Scientist: The target is a beta-lactamase from Campylobacter mucosalis: MRKFLFFAIFVSAFGFDIDDLDKGMDALRKEDYKTAFEIFHIGCEADDALACEELGMMYVNNEVPSELDAREQKAKIGLEYFLKSCEKLEYMNACDDIVSLKGEFMPLFGAEIFNRASKKYDELLTEFKSDTNTSE

The starting minibinder is: QISMREIRMKLTEPFKEPAKEKVKKAFGDDGEKARLALGELVKLDVLSYLKNQGIDPDDPKAVEALAAEALKN

Predicted structure:
Amino acid sequence: MRKFLFFAIFVSAFGFDIDDLDKGMDALRKEDYKTAFEIFHIGCEADDALACEELGMMYVNNEVPSELDAREQKAKIGLEYFLKSCEKLEYMNACDDIVSLKGEFMPLFGAEIFNRASKKYDELLTEFKSDTNTSE
Amino acid sequence: QISMREIRMKLTEPFKEPAKEKVKKAFGDDGEKARLALGELVKLDVLSYLKNQGIDPDDPKAVEALAAEALKN
């Protein structure tokens, strides 16, 4: 059996790119959640904001290959990945993903996290519009 | 049977190439900022499309119904 640990470490050490993200998305499309999880987990550990967002989404959508059956525990883990993507990695779509959890998870997470994510989204959207010359 | 994830992917597909052109002009071809901007712009374009169709993006049943109808064609 060939040892592929070297390739996994190599990818982690040198980052995560659009080709790696596309492989994760292809795995999701085929409902190969084990492969998708492994790819996005590596990407998020390499501080790729898109990978962190997809990993958070997998937890929230119950797509993680895990024996954890508690819906709320999976949502908490998903929120942690969204927070990394939104606040640390400054990807505004992840901030909106957090806000979208409000309807189902307000009692569990409380209002402050959703207000904070909504504020961060507005700040990042303003910056994005300035950077792309969409100032109308 | 098409999952909700596949429906969302198909809704974004028509917007990817137009968004790439805008991103290339604003940020260049590659890099983390360009990759993030692409995802952000595609989502904004999808939301604008849904709004123009009179669909509340926060109503998952309405979004699902539109996506299911589009997939039949």

Nothing here is measured; the structures and outcomes are all computed predictions.

In the first round, binder E40, in helix 2, rests against target Y91, M92 and F128. Does E40Y weaken binding?

Colleague: Yes, it is predicted to. The variant has no reliable placement on the target. Tyrosine may be too bulky for that spot.

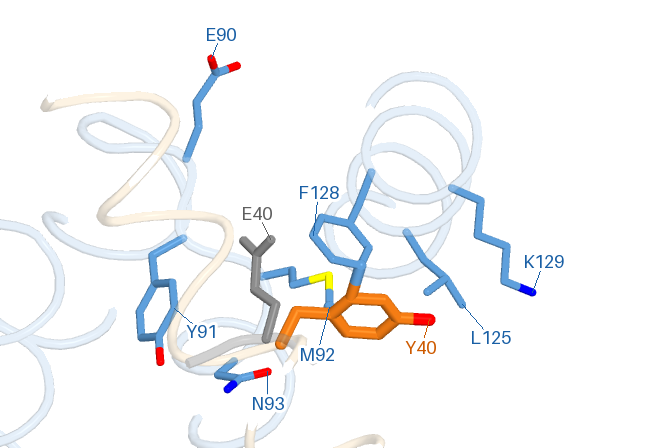
E40Y near target Y91, M92 and F128, with the old side chain gray, the new one orange and target residues blue. In every panel, a dashed line is a polar contact in that particular model; the description keeps to bonds found in a majority of the models.

Scientist: Binder A37, also in helix 2, only grazes target F128. True or false: A37I would cost some binding.

Colleague: True, the prediction is a loss. How this variant sits is uncertain, but a branched side chain may not fit where alanine does.

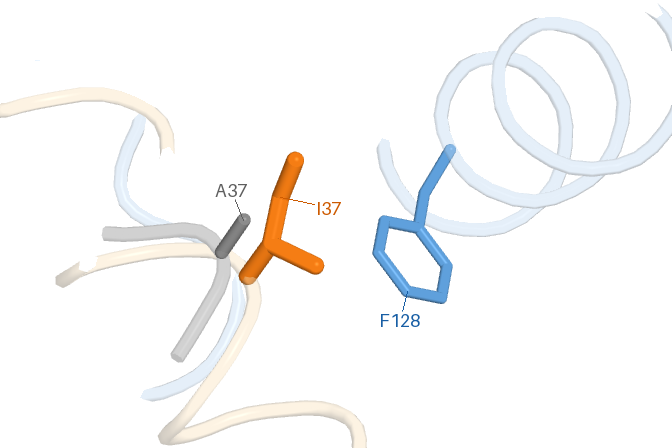
A37I beside target F128.

Scientist: Binder G39, in helix 2, makes a backbone hydrogen bond to target N93. Is G39L an improvement?

Colleague: No, a large predicted regression, with no dependable binding mode. Having no side chain probably lets glycine bring the helix close to N93, and leucine would push it away.

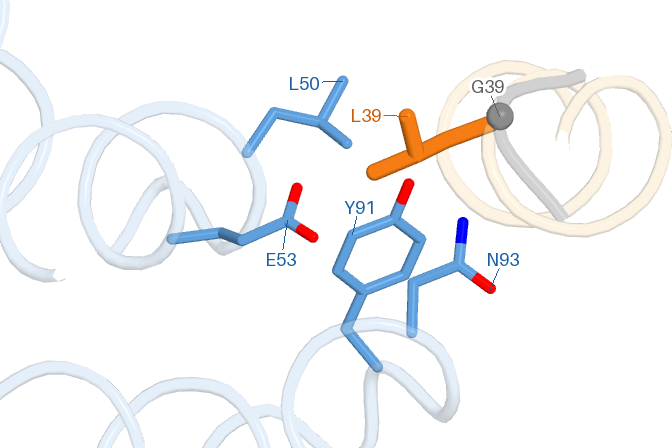
G39L laid onto the parent's pose, near target L50, E53, Y91 and N93.

Scientist: Binder L36, a turn earlier, lies against target L50 and Y91. Would L36H hurt the binder's grip?

Colleague: No, predicted binding holds steady. Histidine keeps target Y91 and trades L50 for A49, so a modest polar ring seems tolerated. With no gain, the parent sequence keeps leucine.

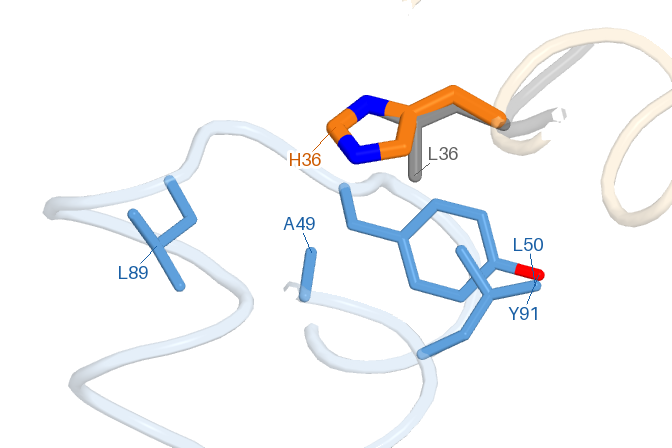
L36H among target A49, L50, L89 and Y91.

Scientist: Binder S3 sits in a loop, without lasting target contact. Does S3A weaken binding?

Colleague: No, modelled binding looks unaffected. Alanine makes no lasting contact either, which probably explains it. The swap is not kept.

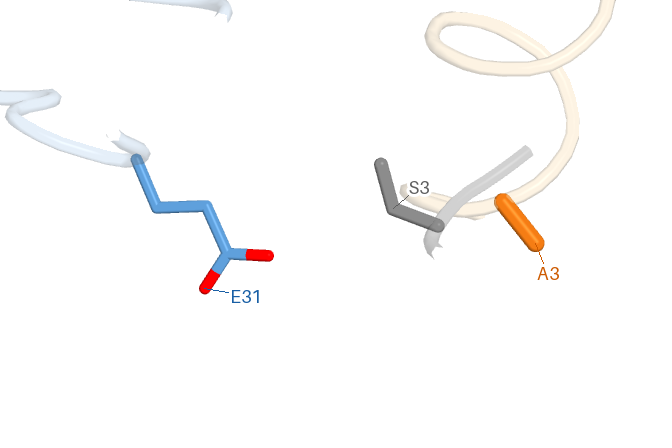
S3A with target E31.

Scientist: Binder F27, in helix 1, meets target D131 and T132. In helix 2, binder L36 meets target L50 and Y91, and binder L41 meets target F128. True or false: F27Y+L36G+L41K would cost some binding.

Colleague: True, the predicted loss is large, and no clear arrangement emerges. Glycine removes packing and may loosen the helix, while lysine puts a charge at a hydrophobic contact, but no single swap can be blamed.

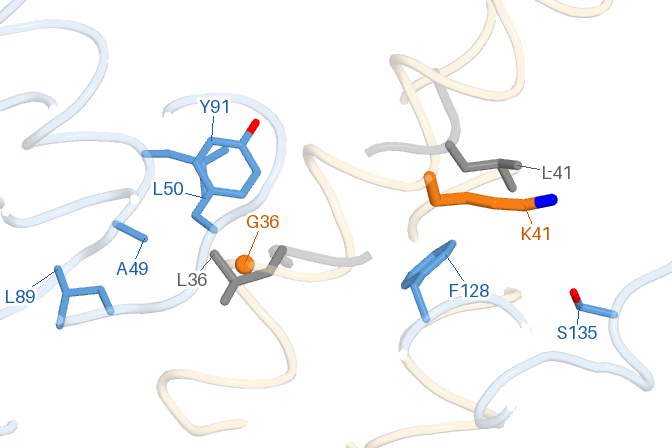
L36G and L41K with target L50, Y91 and F128.

Scientist: Does L36F alone improve on that leucine's contact with target L50 and Y91?

Colleague: No, computed binding falls sharply, and the binder's placement is unreliable. Since histidine is tolerated, the likely trouble is phenylalanine's larger ring.

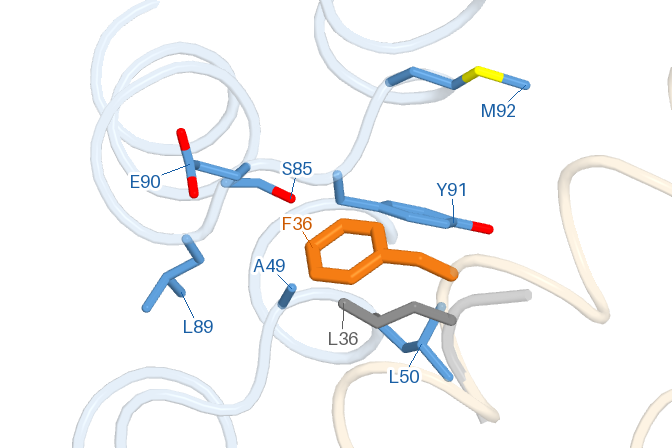
L36F laid onto the parent's pose, near target A49, L50 and Y91.

Scientist: Binder R35, in helix 2, touches target I18 and forms a salt bridge with target D48. Would R35E hurt the grip?

Colleague: Yes, it is expected to weaken it. There is no trustworthy structure to inspect, but reversing the charge probably turns attraction to D48 into repulsion.

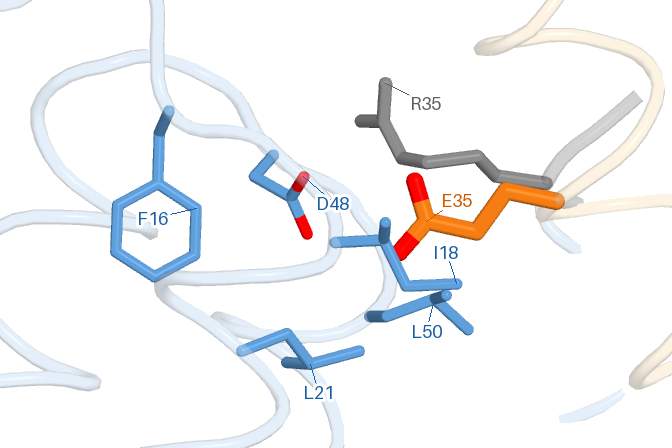
R35E near target I18, D48 and L50.

Scientist: Binder R8, in helix 1, and K33 and A37, in helix 2, just brush target M57, D131 and F128, respectively. Does R8L+K33A+A37S weaken binding?

Colleague: Yes, greatly, in the prediction, and the binder finds no convincing position. Those faint contacts don't explain it. Losing positive charge against an acidic surface may matter, though the effects can't be separated.

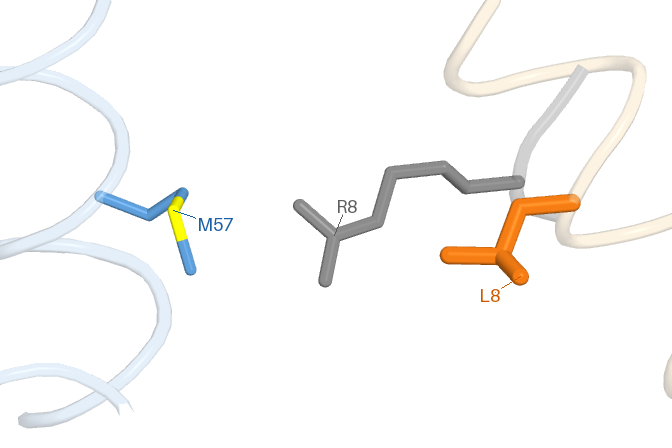
R8L laid onto the parent's pose, beside target M57.

Scientist: Binder R5, in helix 1, touches target L28 and E63 and forms salt bridges with E54 and E63. Binder K33 grazes target D131, and binder G39 hydrogen-bonds to target N93. True or false: R5H+K33Y+G39L would cost some binding.

Colleague: True, much predicted binding is lost, with no dependable new contacts. G39L is very damaging alone and could account for this, so it says little about the other swaps.

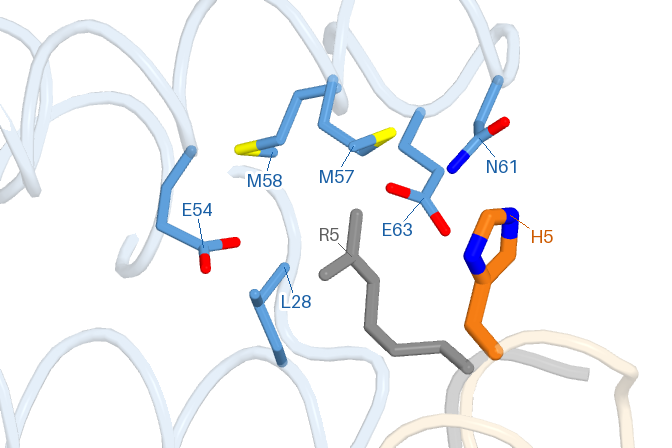
R5H laid onto the parent's pose, near target L28, E54 and E63.

Scientist: Binder K43, in helix 2, lies against target N93 and forms a salt bridge with D96. Does K43R represent an improvement?

Colleague: Yes, a predicted improvement, and it enters the parent sequence. Arginine keeps those contacts, adds salt bridges to target E53 and D97, and hydrogen-bonds to the backbone of N93. Its broad guanidinium group probably spans this acidic cluster better than lysine's amine. Binder R35 also gains contact with target L50.

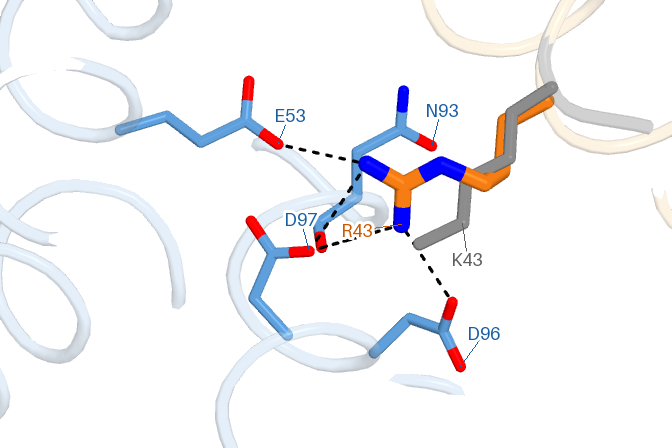
K43R with target E53, N93, D96 and D97.

Scientist: Binder R5 now touches target L28 and pairs with E54 and E63. Binder E40 meets target Y91, M92 and F128, while binder L66, in helix 3, has no lasting target contact. Would R5Y+E40S+L66A hurt the grip?

Colleague: No, it is predicted to improve it, and all three swaps carry forward. Y5 gives up the salt bridges and lies against target L28 and R29. S40 keeps target M92 and F128, and A66 stays out of contact. Elsewhere, binder R8 picks up the salt bridge to target E54, binder R35 touches target I18, and binder M9 loses target R29. Tyrosine's flat ring may suit its patch, and serine may relieve crowding or repulsion, but this round can't assign credit.

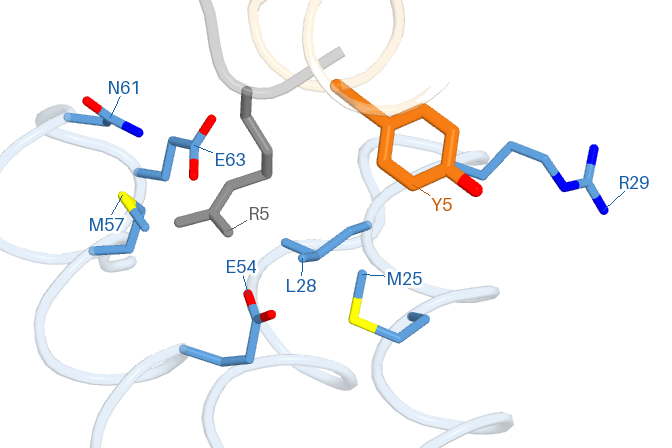
R5Y near target L28, R29, E54 and E63.

Scientist: Binder R43 holds target E53, D96, D97 and N93. Does R43S weaken binding?

Colleague: Yes, the modelled loss is large. Serine makes only a hydrogen bond to N93, and the binder shifts. Binder E32 moves away from the like charge of target D48, but that apparently can't offset the missing salt bridges.

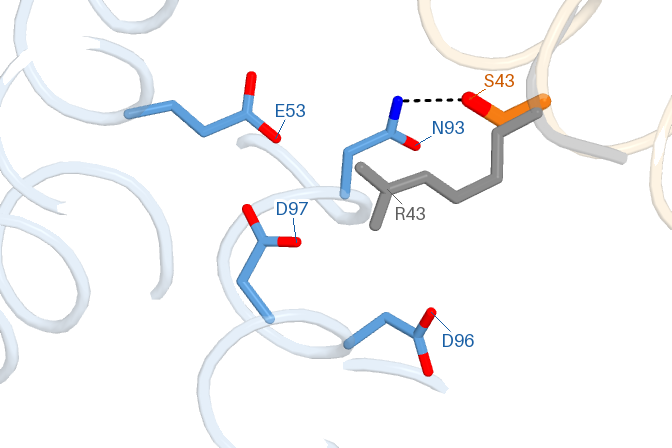
R43S with target E53, N93, D96 and D97.

Scientist: Binder L44, in helix 2, nestles against target M92, L125 and F128. True or false: L44R would cost some binding.

Colleague: True, predicted binding drops. The binder shifts, and arginine hydrogen-bonds instead to target T134 and the backbone of E136. Those polar bonds seem a poor exchange for covering a hydrophobic patch.

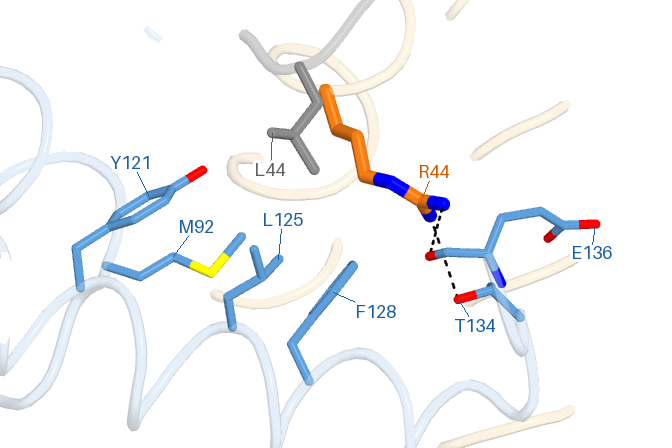
L44R with target M92, L125, F128, T134 and E136.

Scientist: Binder M9, in helix 1, now only skims target M25. Is M9F an improvement?

Colleague: Yes, computed binding improves, and F9 joins the parent sequence. Its ring rests against target R29. Binder Y5 gains packing and a hydrogen bond with target E63, and binder E6 forms a salt bridge with target R29, though binder R35 loses target I18. The rigid ring may help seat this end of helix 1.

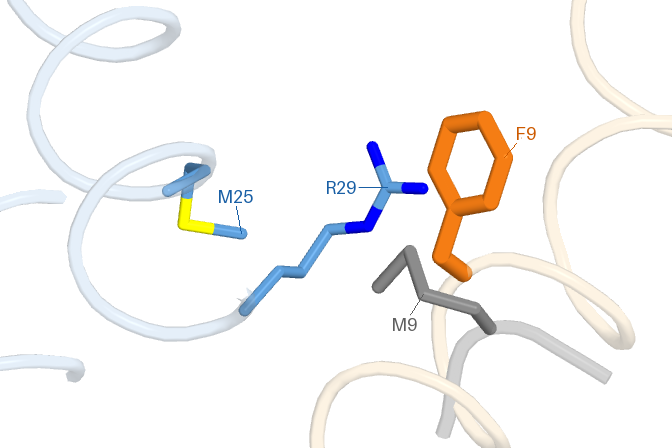
M9F beside target M25 and R29.

Scientist: Binder Y5 touches target L28, R29 and E63, with that hydrogen bond to E63. Would going back with Y5R hurt the grip?

Colleague: Yes, it is predicted to weaken it, so tyrosine stays. Arginine touches target L28 and E63 and restores the salt bridges to E54 and E63, while binder F9 and R35 gain target M25 and I18, respectively. However, binder E6 loses its bridge to target R29, and binder K16 ends up near that like charge. Tyrosine's advantage here may lie in a better arrangement around R29.

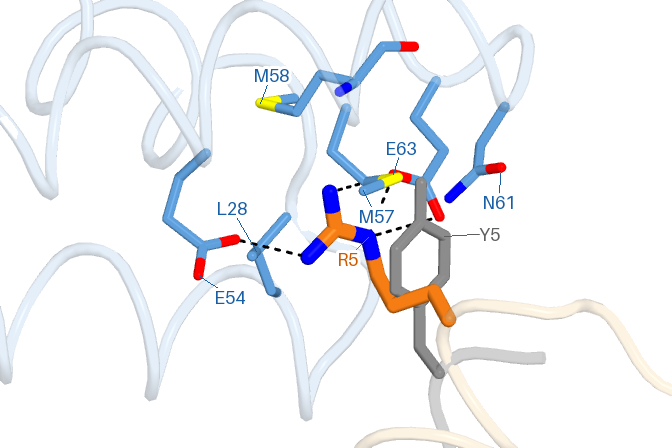
Y5R with the old binder laid onto the new pose, near target L28, E54 and E63.

Scientist: Binder D58 is in a loop with no persistent target contact. Does D58K weaken binding?

Colleague: No, predicted binding is about the same, and aspartate stays. Lysine doesn't engage the target either, so the charge is probably too remote to matter.

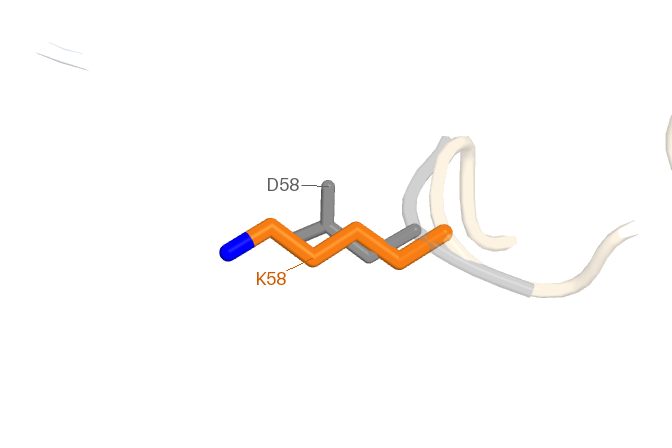
D58K, with no target residue close enough to be drawn.

Scientist: Binder Y5 meets target L28, R29 and E63, binder R43 holds target N93 and the acidic cluster, and binder L44 covers target M92, L125 and F128. True or false: Y5M+R43Y+L44Y would cost some binding.

Colleague: True, the predicted loss is severe, with no credible bound arrangement. Y43 can't form salt bridges, M5 lacks the ring and hydroxyl, and Y44 may crowd its patch. Any of these could contribute.

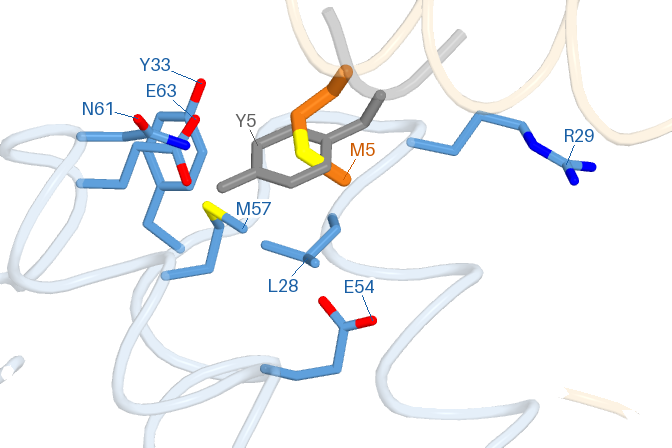
Y5M near target L28, R29 and E63.

Scientist: Which design comes out best overall?

Colleague: The one carrying R5Y+M9F+E40S+K43R+L66A. It is predicted to bind far better than the start, with a confidently modelled interface: QISMYEIRFKLTEPFKEPAKEKVKKAFGDDGEKARLALGSLVRLDVLSYLKNQGIDPDDPKAVEAAAAEALKN

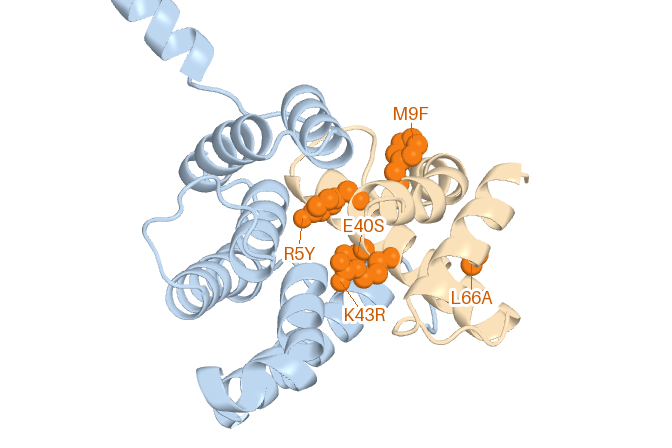
The final complex, with the target pale blue, the binder pale orange and side chains that differ from the start as orange spheres.

Scientist: What does this target want from a binder?

Colleague: On binder helix 2, the predictions favor arginine at 43 for target E53, D96 and D97, and a positive residue at 35 for target D48. They favor leucine at 44 against target M92, L125 and F128, with binder L41 also covering F128. Space along this helix looks tight, suiting glycine at 39, alanine at 37, and leucine or histidine at 36. Serine fits at 40, though its own contribution, like that of A66, is unresolved.

On binder helix 1, they favor aromatic rings, with tyrosine at 5 against target L28, R29 and E63 and phenylalanine at 9 against R29. Binder E6 and R8 support these through salt bridges to target R29 and E54, respectively.

The predictions argue against extra bulk at binder positions 36, 37, 39 and 40, a negative charge at 35, a short neutral side chain at 43, and arginine on the hydrophobic patch at 44.